The target was a COX assembly mitochondrial protein from land plants (Embryophyta).

Target sequence: MGSYVEQARENHVKKKVEEALRSKMKAKALMECDQYVSKYAQCATGRTFSVVWTCRKQARELNTCLHQFTNDNVLEEMKRAYMVQEEGKVSASAI

Starting nanobody (VHH), numbered sequentially along the chain: QVQLQESGGGLVQAGGSLRLSCAASGNVFDLIVLGWYRQAPGKEREFVAAIDFLGITEYADSVKGRFTISRDNAKNTVYLQMNSLKPEDTAVYYCASFDEDYWGQGTQVTVSS

Predicted starting complex, target first:
Amino acid sequence: MGSYVEQARENHVKKKVEEALRSKMKAKALMECDQYVSKYAQCATGRTFSVVWTCRKQARELNTCLHQFTNDNVLEEMKRAYMVQEEGKVSASAI
Amino acid sequence: QVQLQESGGGLVQAGGSLRLSCAASGNVFDLIVLGWYRQAPGKEREFVAAIDFLGITEYADSVKGRFTISRDNAKNTVYLQMNSLKPEDTAVYYCASFDEDYWGQGTQVTVSS
Repeated sequence: MGSYVEQARENHVKKKVEEALRSKMKAKALMECDQYVSKYAQCATGRTFSVVWTCRKQARELNTCLHQFTNDNVLEEMKRAYMVQEEGKVSASAI
Repeated sequence: QVQLQESGGGLVQAGGSLRLSCAASGNVFDLIVLGWYRQAPGKEREFVAAIDFLGITEYADSVKGRFTISRDNAKNTVYLQMNSLKPEDTAVYYCASFDEDYWGQGTQVTVSS
């Protein structure tokens, strides 16, 4: 009875934490890939037509960079780092 | 890997409206540019509209002023609002990535006279 309720709460926390980590992963990817974001934006800005075909190379280069920072391995590393950090907080709060 | 799923197709009378949705899952930041393509029976697939993650849009001439593409990055979803529909808009509509490596399964839009 209590075990089922505790698991439901833990599952909800895991989903919210995962959503937050995915958001941080996206923000880090944009920061790491800023030069490619700028190249794509420069190509795409001011064009009225053919952005899809004209800026295809710049879009592909940006996408390749973002993939390095937004894959499942990166997310799993961030989850592990989060767990270590939470253990450190628990240890620090226990005097 | 990215998965794309279209929805919102159906039967509508000429002059009517439909809104298509494209839900993306997986590594959705890979979707720098998402677009809509359509294919009518016996015709080649043609570009309809695209939007990038910055909100810059592009439209085929045949749909300008009638169709509006939009993007909700929080929901990983791209929308195509289709107004003033014509029988020639009848087609299977596909959501696809800019490099055409990722395609949805398509949603049928039928516009009756």

All structures and binding outcomes below were predicted by computation, and none was measured.

The first design introduced F29R/L54S into CDR1 and CDR2 of the nanobody. The starting binder had no reliable placement on the target, so no contacts could be assigned to F29 or L54. The predicted effect was negative. The mutant could not be placed reliably either, leaving no structural explanation, and the starting sequence remained the working design.

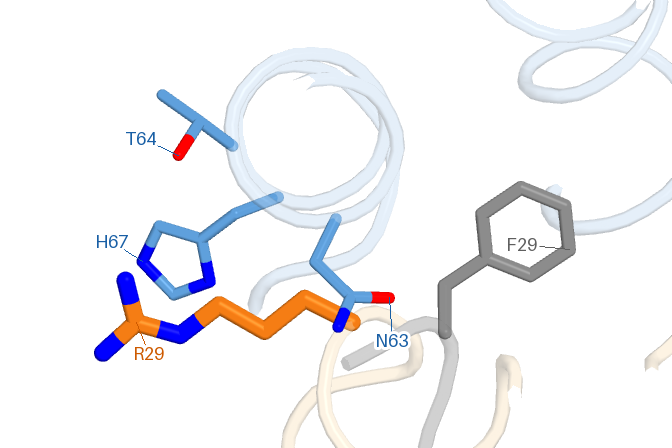
Binder mutation F29R, with the old binder laid onto the new pose, the old side chain in gray, the new one in orange and target N63, T64 and H67 in blue. Only one of the repeated predictions is pictured each time, with dashes for its possible hydrogen bonds; the discussion ignores those that don't recur across predictions.

F53I exchanged an aromatic CDR2 residue, whose partners were likewise unknown, for a branched aliphatic one. Computed binding stayed about the same. The binding mode was still unresolved, so the result said little about the value of the ring, and F53 was retained.

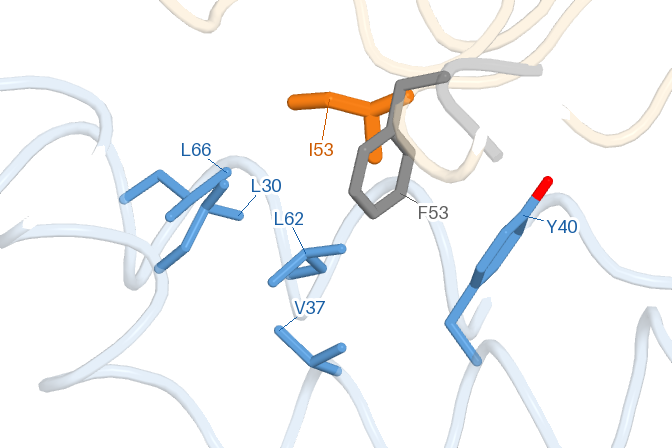
Binder mutation F53I with target L30, V37, Y40, L62 and L66.

In CDR3, D101E lengthened an acidic side chain that had no assignable contacts. The predicted effect was neutral. Again no dependable pose emerged, and the mutation was not carried forward.

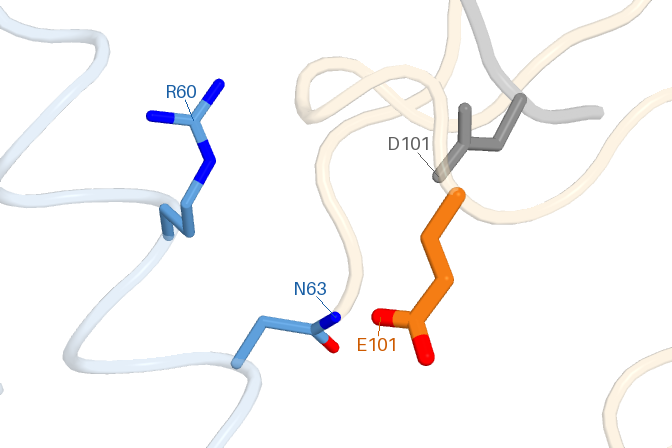
Binder mutation D101E with target R60 and N63.

D30A/I32V removed a charge and shortened a hydrophobic side chain in CDR1, where neither original residue had defined partners. Computed binding went up, and this became the working design. The binder now adopted a credible pose, with A30 against target L66 and H67, and V32 among target Y40, A59, L62 and N63. Small nonpolar residues may have fitted this largely hydrophobic helical surface without the cost of burying a carboxylate, although the contributions of the two mutations could not be separated.

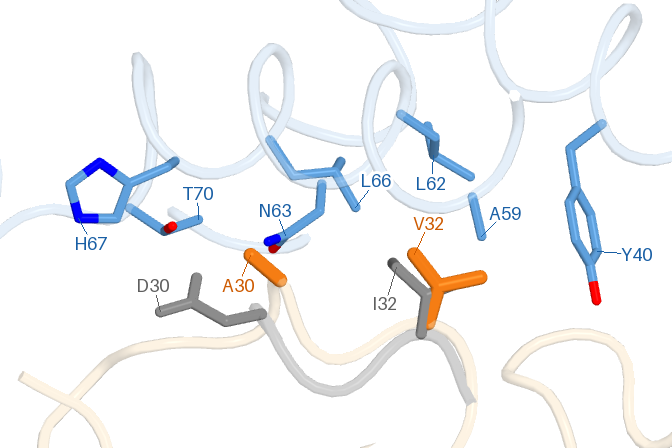
Binder mutations D30A/I32V with target Y40, A59, L62, N63, L66 and H67.

The next design carried N27T/D99S. In CDR1, N27 had grazed target R22, M25, T70, N71 and D72, while D99 in CDR3 had rested on target A59. The modelled interface was about as good as before, and the working design was unchanged. T27 brushed only target R22 and T70, S99 lay against target R60, and binder F53 lost its contact with target L30. The small polar replacements appeared to trade one set of modest contacts for another.

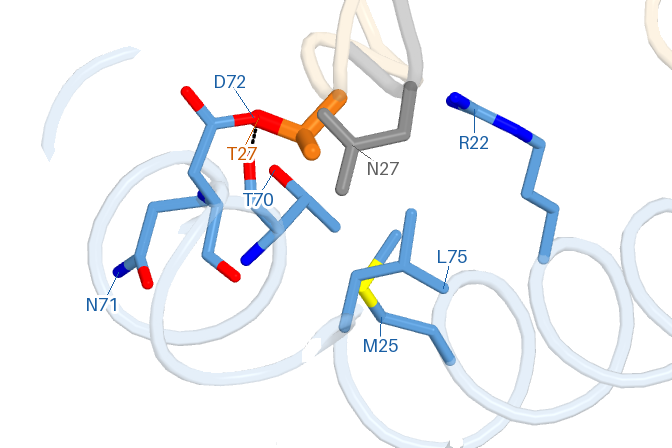
Binder mutation N27T with target R22, M25, T70, N71 and D72.

N27Q/E58T lengthened the same lightly engaged CDR1 residue and shortened E58 in CDR2, which had lain against target S50 and hydrogen-bonded to its backbone. The pair was predicted to weaken binding and was discarded. The binder no longer had a well-defined position on the target. Threonine may have been too short to replace the glutamate's hydrogen bond, but an effect of Q27 could not be excluded.

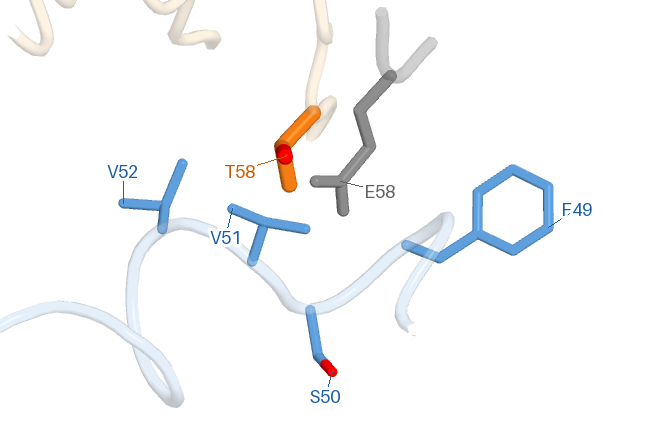
Binder mutation E58T with target F49, S50, V51 and V52.

D52E/F98S altered CDR2 and CDR3 together. Binder D52 had packed against target Y40 and formed a hydrogen bond with it, and binder F98 had contacted target V52. Computed binding went down, so neither mutation was kept. The pose again became uncertain. A longer acid could have misaligned the bond to Y40, and serine would have removed most of the hydrophobic surface at position 98; either might account for the decline.

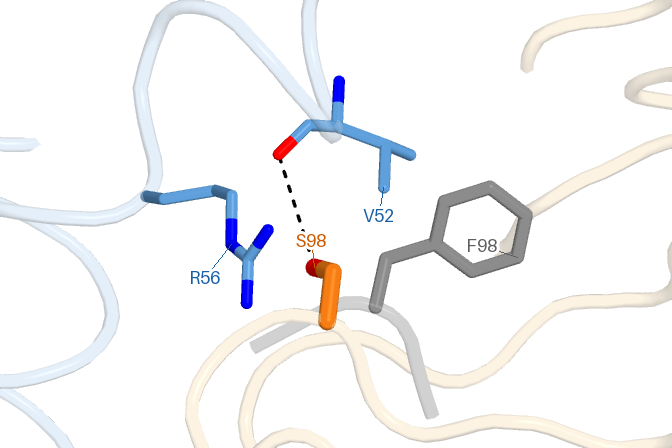
Binder mutation F98S with target V52 and R56.

Y59I/D99W replaced a CDR2 tyrosine that had no consistent target contact and the CDR3 aspartate that sat on target A59. The modelled interface deteriorated, and the design was set aside. Binder I59 also lacked a stable partner, whereas W99 spread across target V52, W53, R56 and A59. Elsewhere, binder F53 lost its packing with target L30 and V37, and a backbone hydrogen bond from binder N73 to target K26 disappeared. The bulky indole may have gained its local contacts by shifting the rest of the binder, although it was not tested alone.

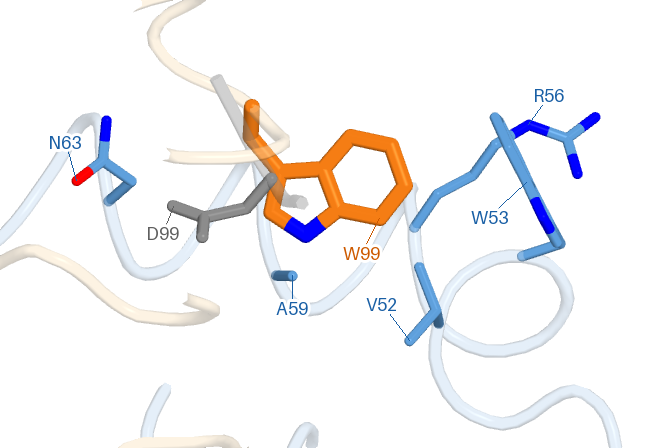
Binder mutation D99W with target V52, W53, R56, A59 and N63.

F29Y/D99E added a hydroxyl to the CDR1 ring that had lain on target K26 and L30, and extended the acid beside target A59. The predicted effect was positive, and both mutations entered the working design. Y29 hydrogen-bonded to target R22 and packed against R22, M25 and T70. E99 contacted target A59 and R60, with a backbone hydrogen bond to the latter, and binder N27 gained packing and a hydrogen bond with target H67. A ring with a polar tip and a longer acid plausibly suited these arginine-bearing parts of the target, but the gain belonged to the pair.

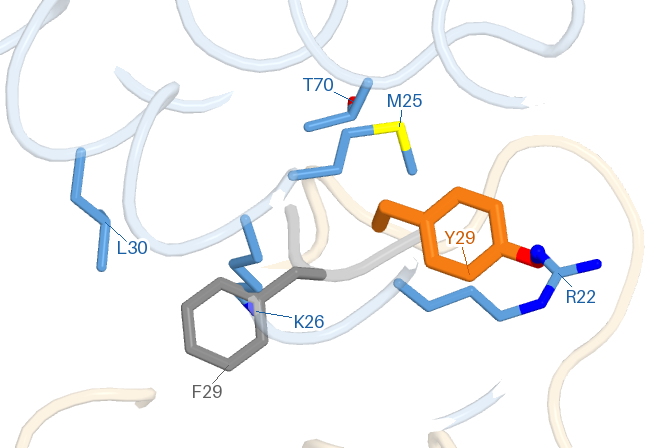
Binder mutation F29Y with target R22, M25, K26, L30 and T70.

E100Y placed an aromatic residue in CDR3 where the glutamate had only skimmed target R56, R60 and N63. This mutation was predicted to weaken binding, and E100 stayed. Y100 packed against target N63 and hydrogen-bonded to N63, T64 and the backbones of R60 and T64. However, binder A30 lost contact with target H67, as did binder F53 with target L30. Those losses, or the removal of a negative charge near two target arginines, may have outweighed the new bonds.

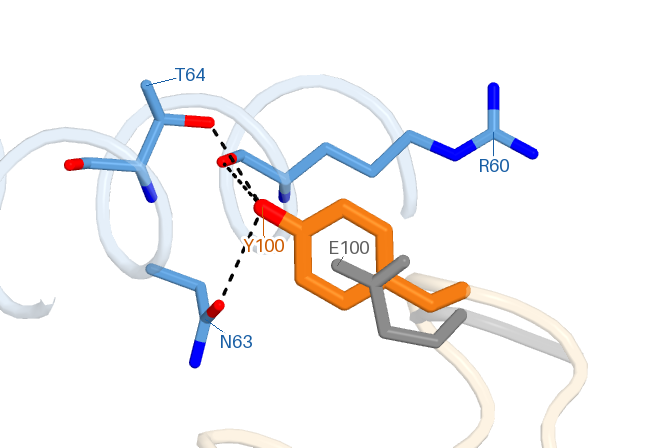
Binder mutation E100Y with target R60, N63 and T64.

V28N/L31P changed two CDR1 residues: V28 had no persistent partner, and L31 made only glancing contact with target N63. The modelled interface improved, making this the new working design. N28 lightly touched target H67, T70, N71 and D72, and P31 remained at the edge of target N63. Binder N27 lost its interactions with target H67, and Y29 no longer packed against target R22. These contacts did not explain the gain. Proline may have restrained the loop in a useful shape, or asparagine may have suited its polar surroundings.

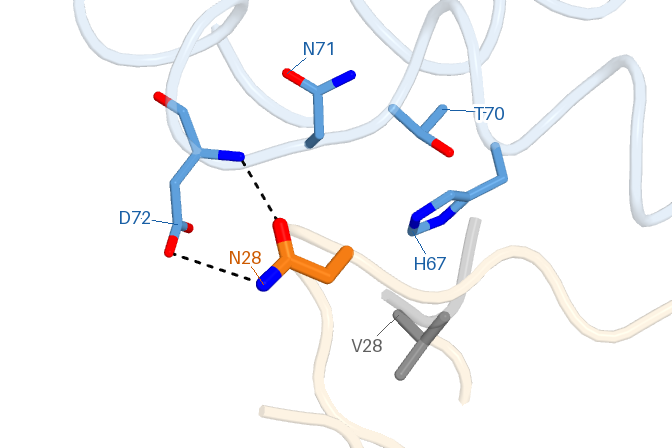
Binder mutation V28N with target H67, T70, N71 and D72, the old binder laid onto the new pose.

In D52M/F98I, methionine replaced the aspartate that packed against and hydrogen-bonded to target Y40. Isoleucine replaced the phenylalanine that lay on target V52 and made a backbone hydrogen bond to target R56. Computed binding went down sharply, and the pair was rejected. M52 contacted target Y40, V51 and V52 but made no hydrogen bond, while I98 touched target V52 and W53 and preserved the backbone bond. Binder E58 gained a hydrogen bond to target S50, and binder I56 lost contact with target A44. The new packing probably could not compensate for losing the polar link to Y40, the aromatic ring, or both.

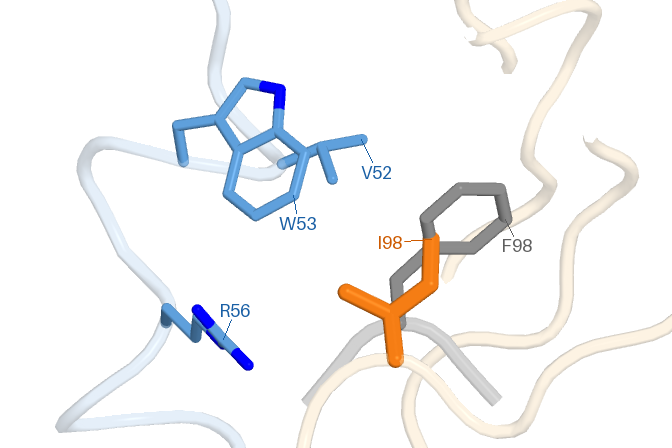
Binder mutation F98I with target V52, W53 and R56.

F98Y/E100L kept a ring at the position facing target V52 and put leucine in place of a glutamate that now just reached target N63. The predicted effect was negative, leaving the working design as it was. Y98 packed against target V52, W53 and R56 with the backbone bond intact, and L100 rested on target N63. The hydroxyl may have been poorly accommodated in a nonpolar patch. Alternatively, as with E100Y, removing an acid near the target's arginines may have been costly.

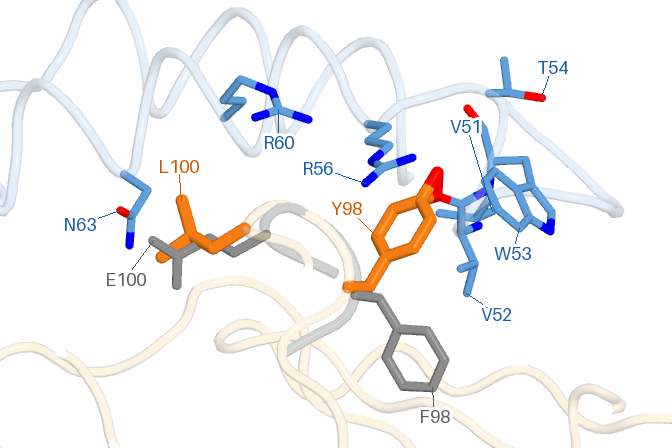
Binder mutations F98Y/E100L with target V52, W53, R56, R60 and N63.

V33I added one carbon to a CDR1 side chain that had contacted only target V52. It was predicted to strengthen binding and was adopted into the working design. I33 retained that contact and also reached target Y40 and A59. Because the mutation was made alone, the gain could be assigned to it, most likely through better filling of the hydrophobic space between these residues.

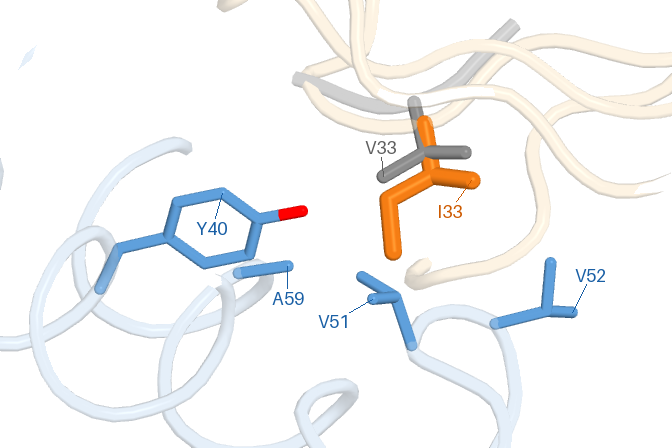
Binder mutation V33I with target Y40, V51, V52 and A59.

N27E introduced a charge where the binder's asparagine had, by this stage, formed hydrogen bonds to target R22 and D72 and packed against N71. The modelled interface deteriorated, so N27 was kept. E27 lay against target R22 and formed a salt bridge with it, but also came close to the negative charge of target D72. A neutral amide could bond to both oppositely charged neighbours, whereas the carboxylate probably attracted one and repelled the other.

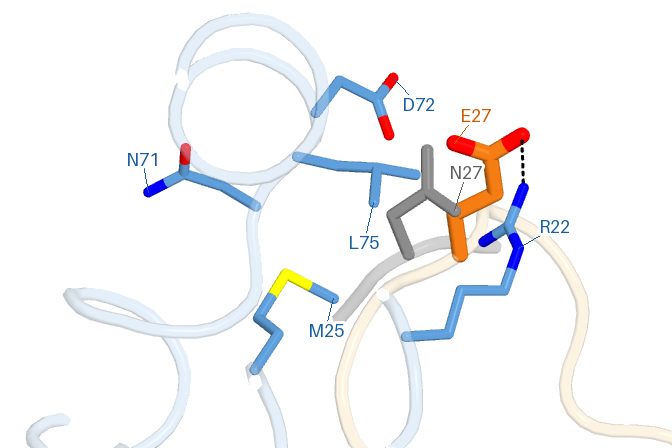
Binder mutation N27E with target R22, M25, N71, D72 and L75.

P31A removed the CDR1 proline, which had only marginal contact with target N63. Computed binding went down, and the proline was retained. A31 touched N63 just as lightly, but the surrounding bonds changed. Binder N28 lost its hydrogen bond to the backbone of target T70, and Y29 lost its backbone bond to target H67. New hydrogen bonds linked binder E99 and the A30 backbone to target N63, and the binder N73 backbone to target K26. The rearrangement suggested that proline acted through loop shape, positioning its neighbours against the target.

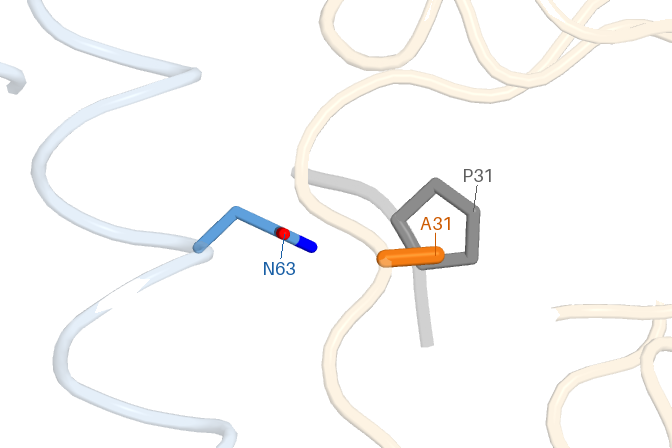
Binder mutation P31A with target N63.

The best design overall was the one obtained with V33I, which carried V28N/F29Y/D30A/L31P/I32V/V33I/D99E. Its computed binding was far better than that of the starting nanobody, although confidence in the predicted interface was moderate.

Final sequence: QVQLQESGGGLVQAGGSLRLSCAASGNNYAPVILGWYRQAPGKEREFVAAIDFLGITEYADSVKGRFTISRDNAKNTVYLQMNSLKPEDTAVYYCASFEEDYWGQGTQVTVSS

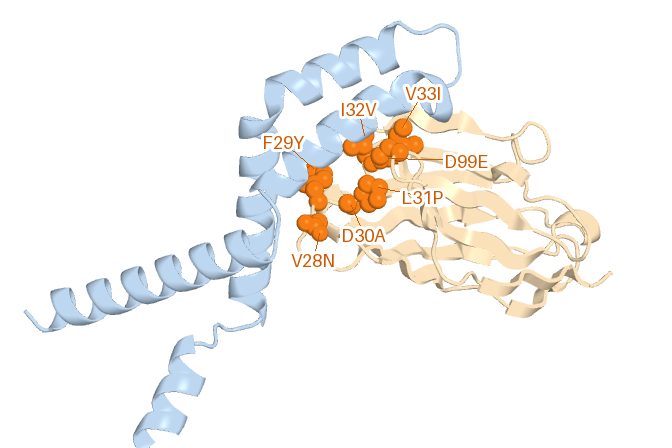
The final complex, with the target in pale blue, the binder in pale orange and side chains that differ from the start as orange spheres.

Overall, the predictions favored a binder that covered the target's helical surface around Y40, V52, A59 and L62 with closely fitting hydrophobic side chains. Binder V32 and I33 supplied branched aliphatic groups there, and the step from valine to isoleucine at 33 was the only gain isolated to a single mutation. CDR2 added packing through F53, L54 and I56, along with hydrogen bonds from D52 to target Y40 and from E58 to the backbone of target V51.

In the rest of CDR1, the models favored a neutral polar residue at 27, between target R22 and D72, and proline at 31. These accompanied a small residue at 30, an asparagine at 28 bonded to the backbone of target T70, and a tyrosine at 29 that finally lay against target K26, L30, L66 and T70. Framework N76 also hydrogen-bonded to target K26. In CDR3, the favored arrangement was phenylalanine at 98, against target V52 and W53, followed by acidic residues, with E99 on target R60 and D101 in a salt bridge with target R56.

The predictions argued directly against glutamate at binder position 27, alanine in place of P31 and tyrosine in place of E100. With less certainty, because the mutations came in pairs, they also argued against tryptophan at 99 and against replacing D52, E58 or F98. Additional local contacts often failed to raise computed binding when an existing hydrogen bond, a well-placed charge or packing elsewhere was lost.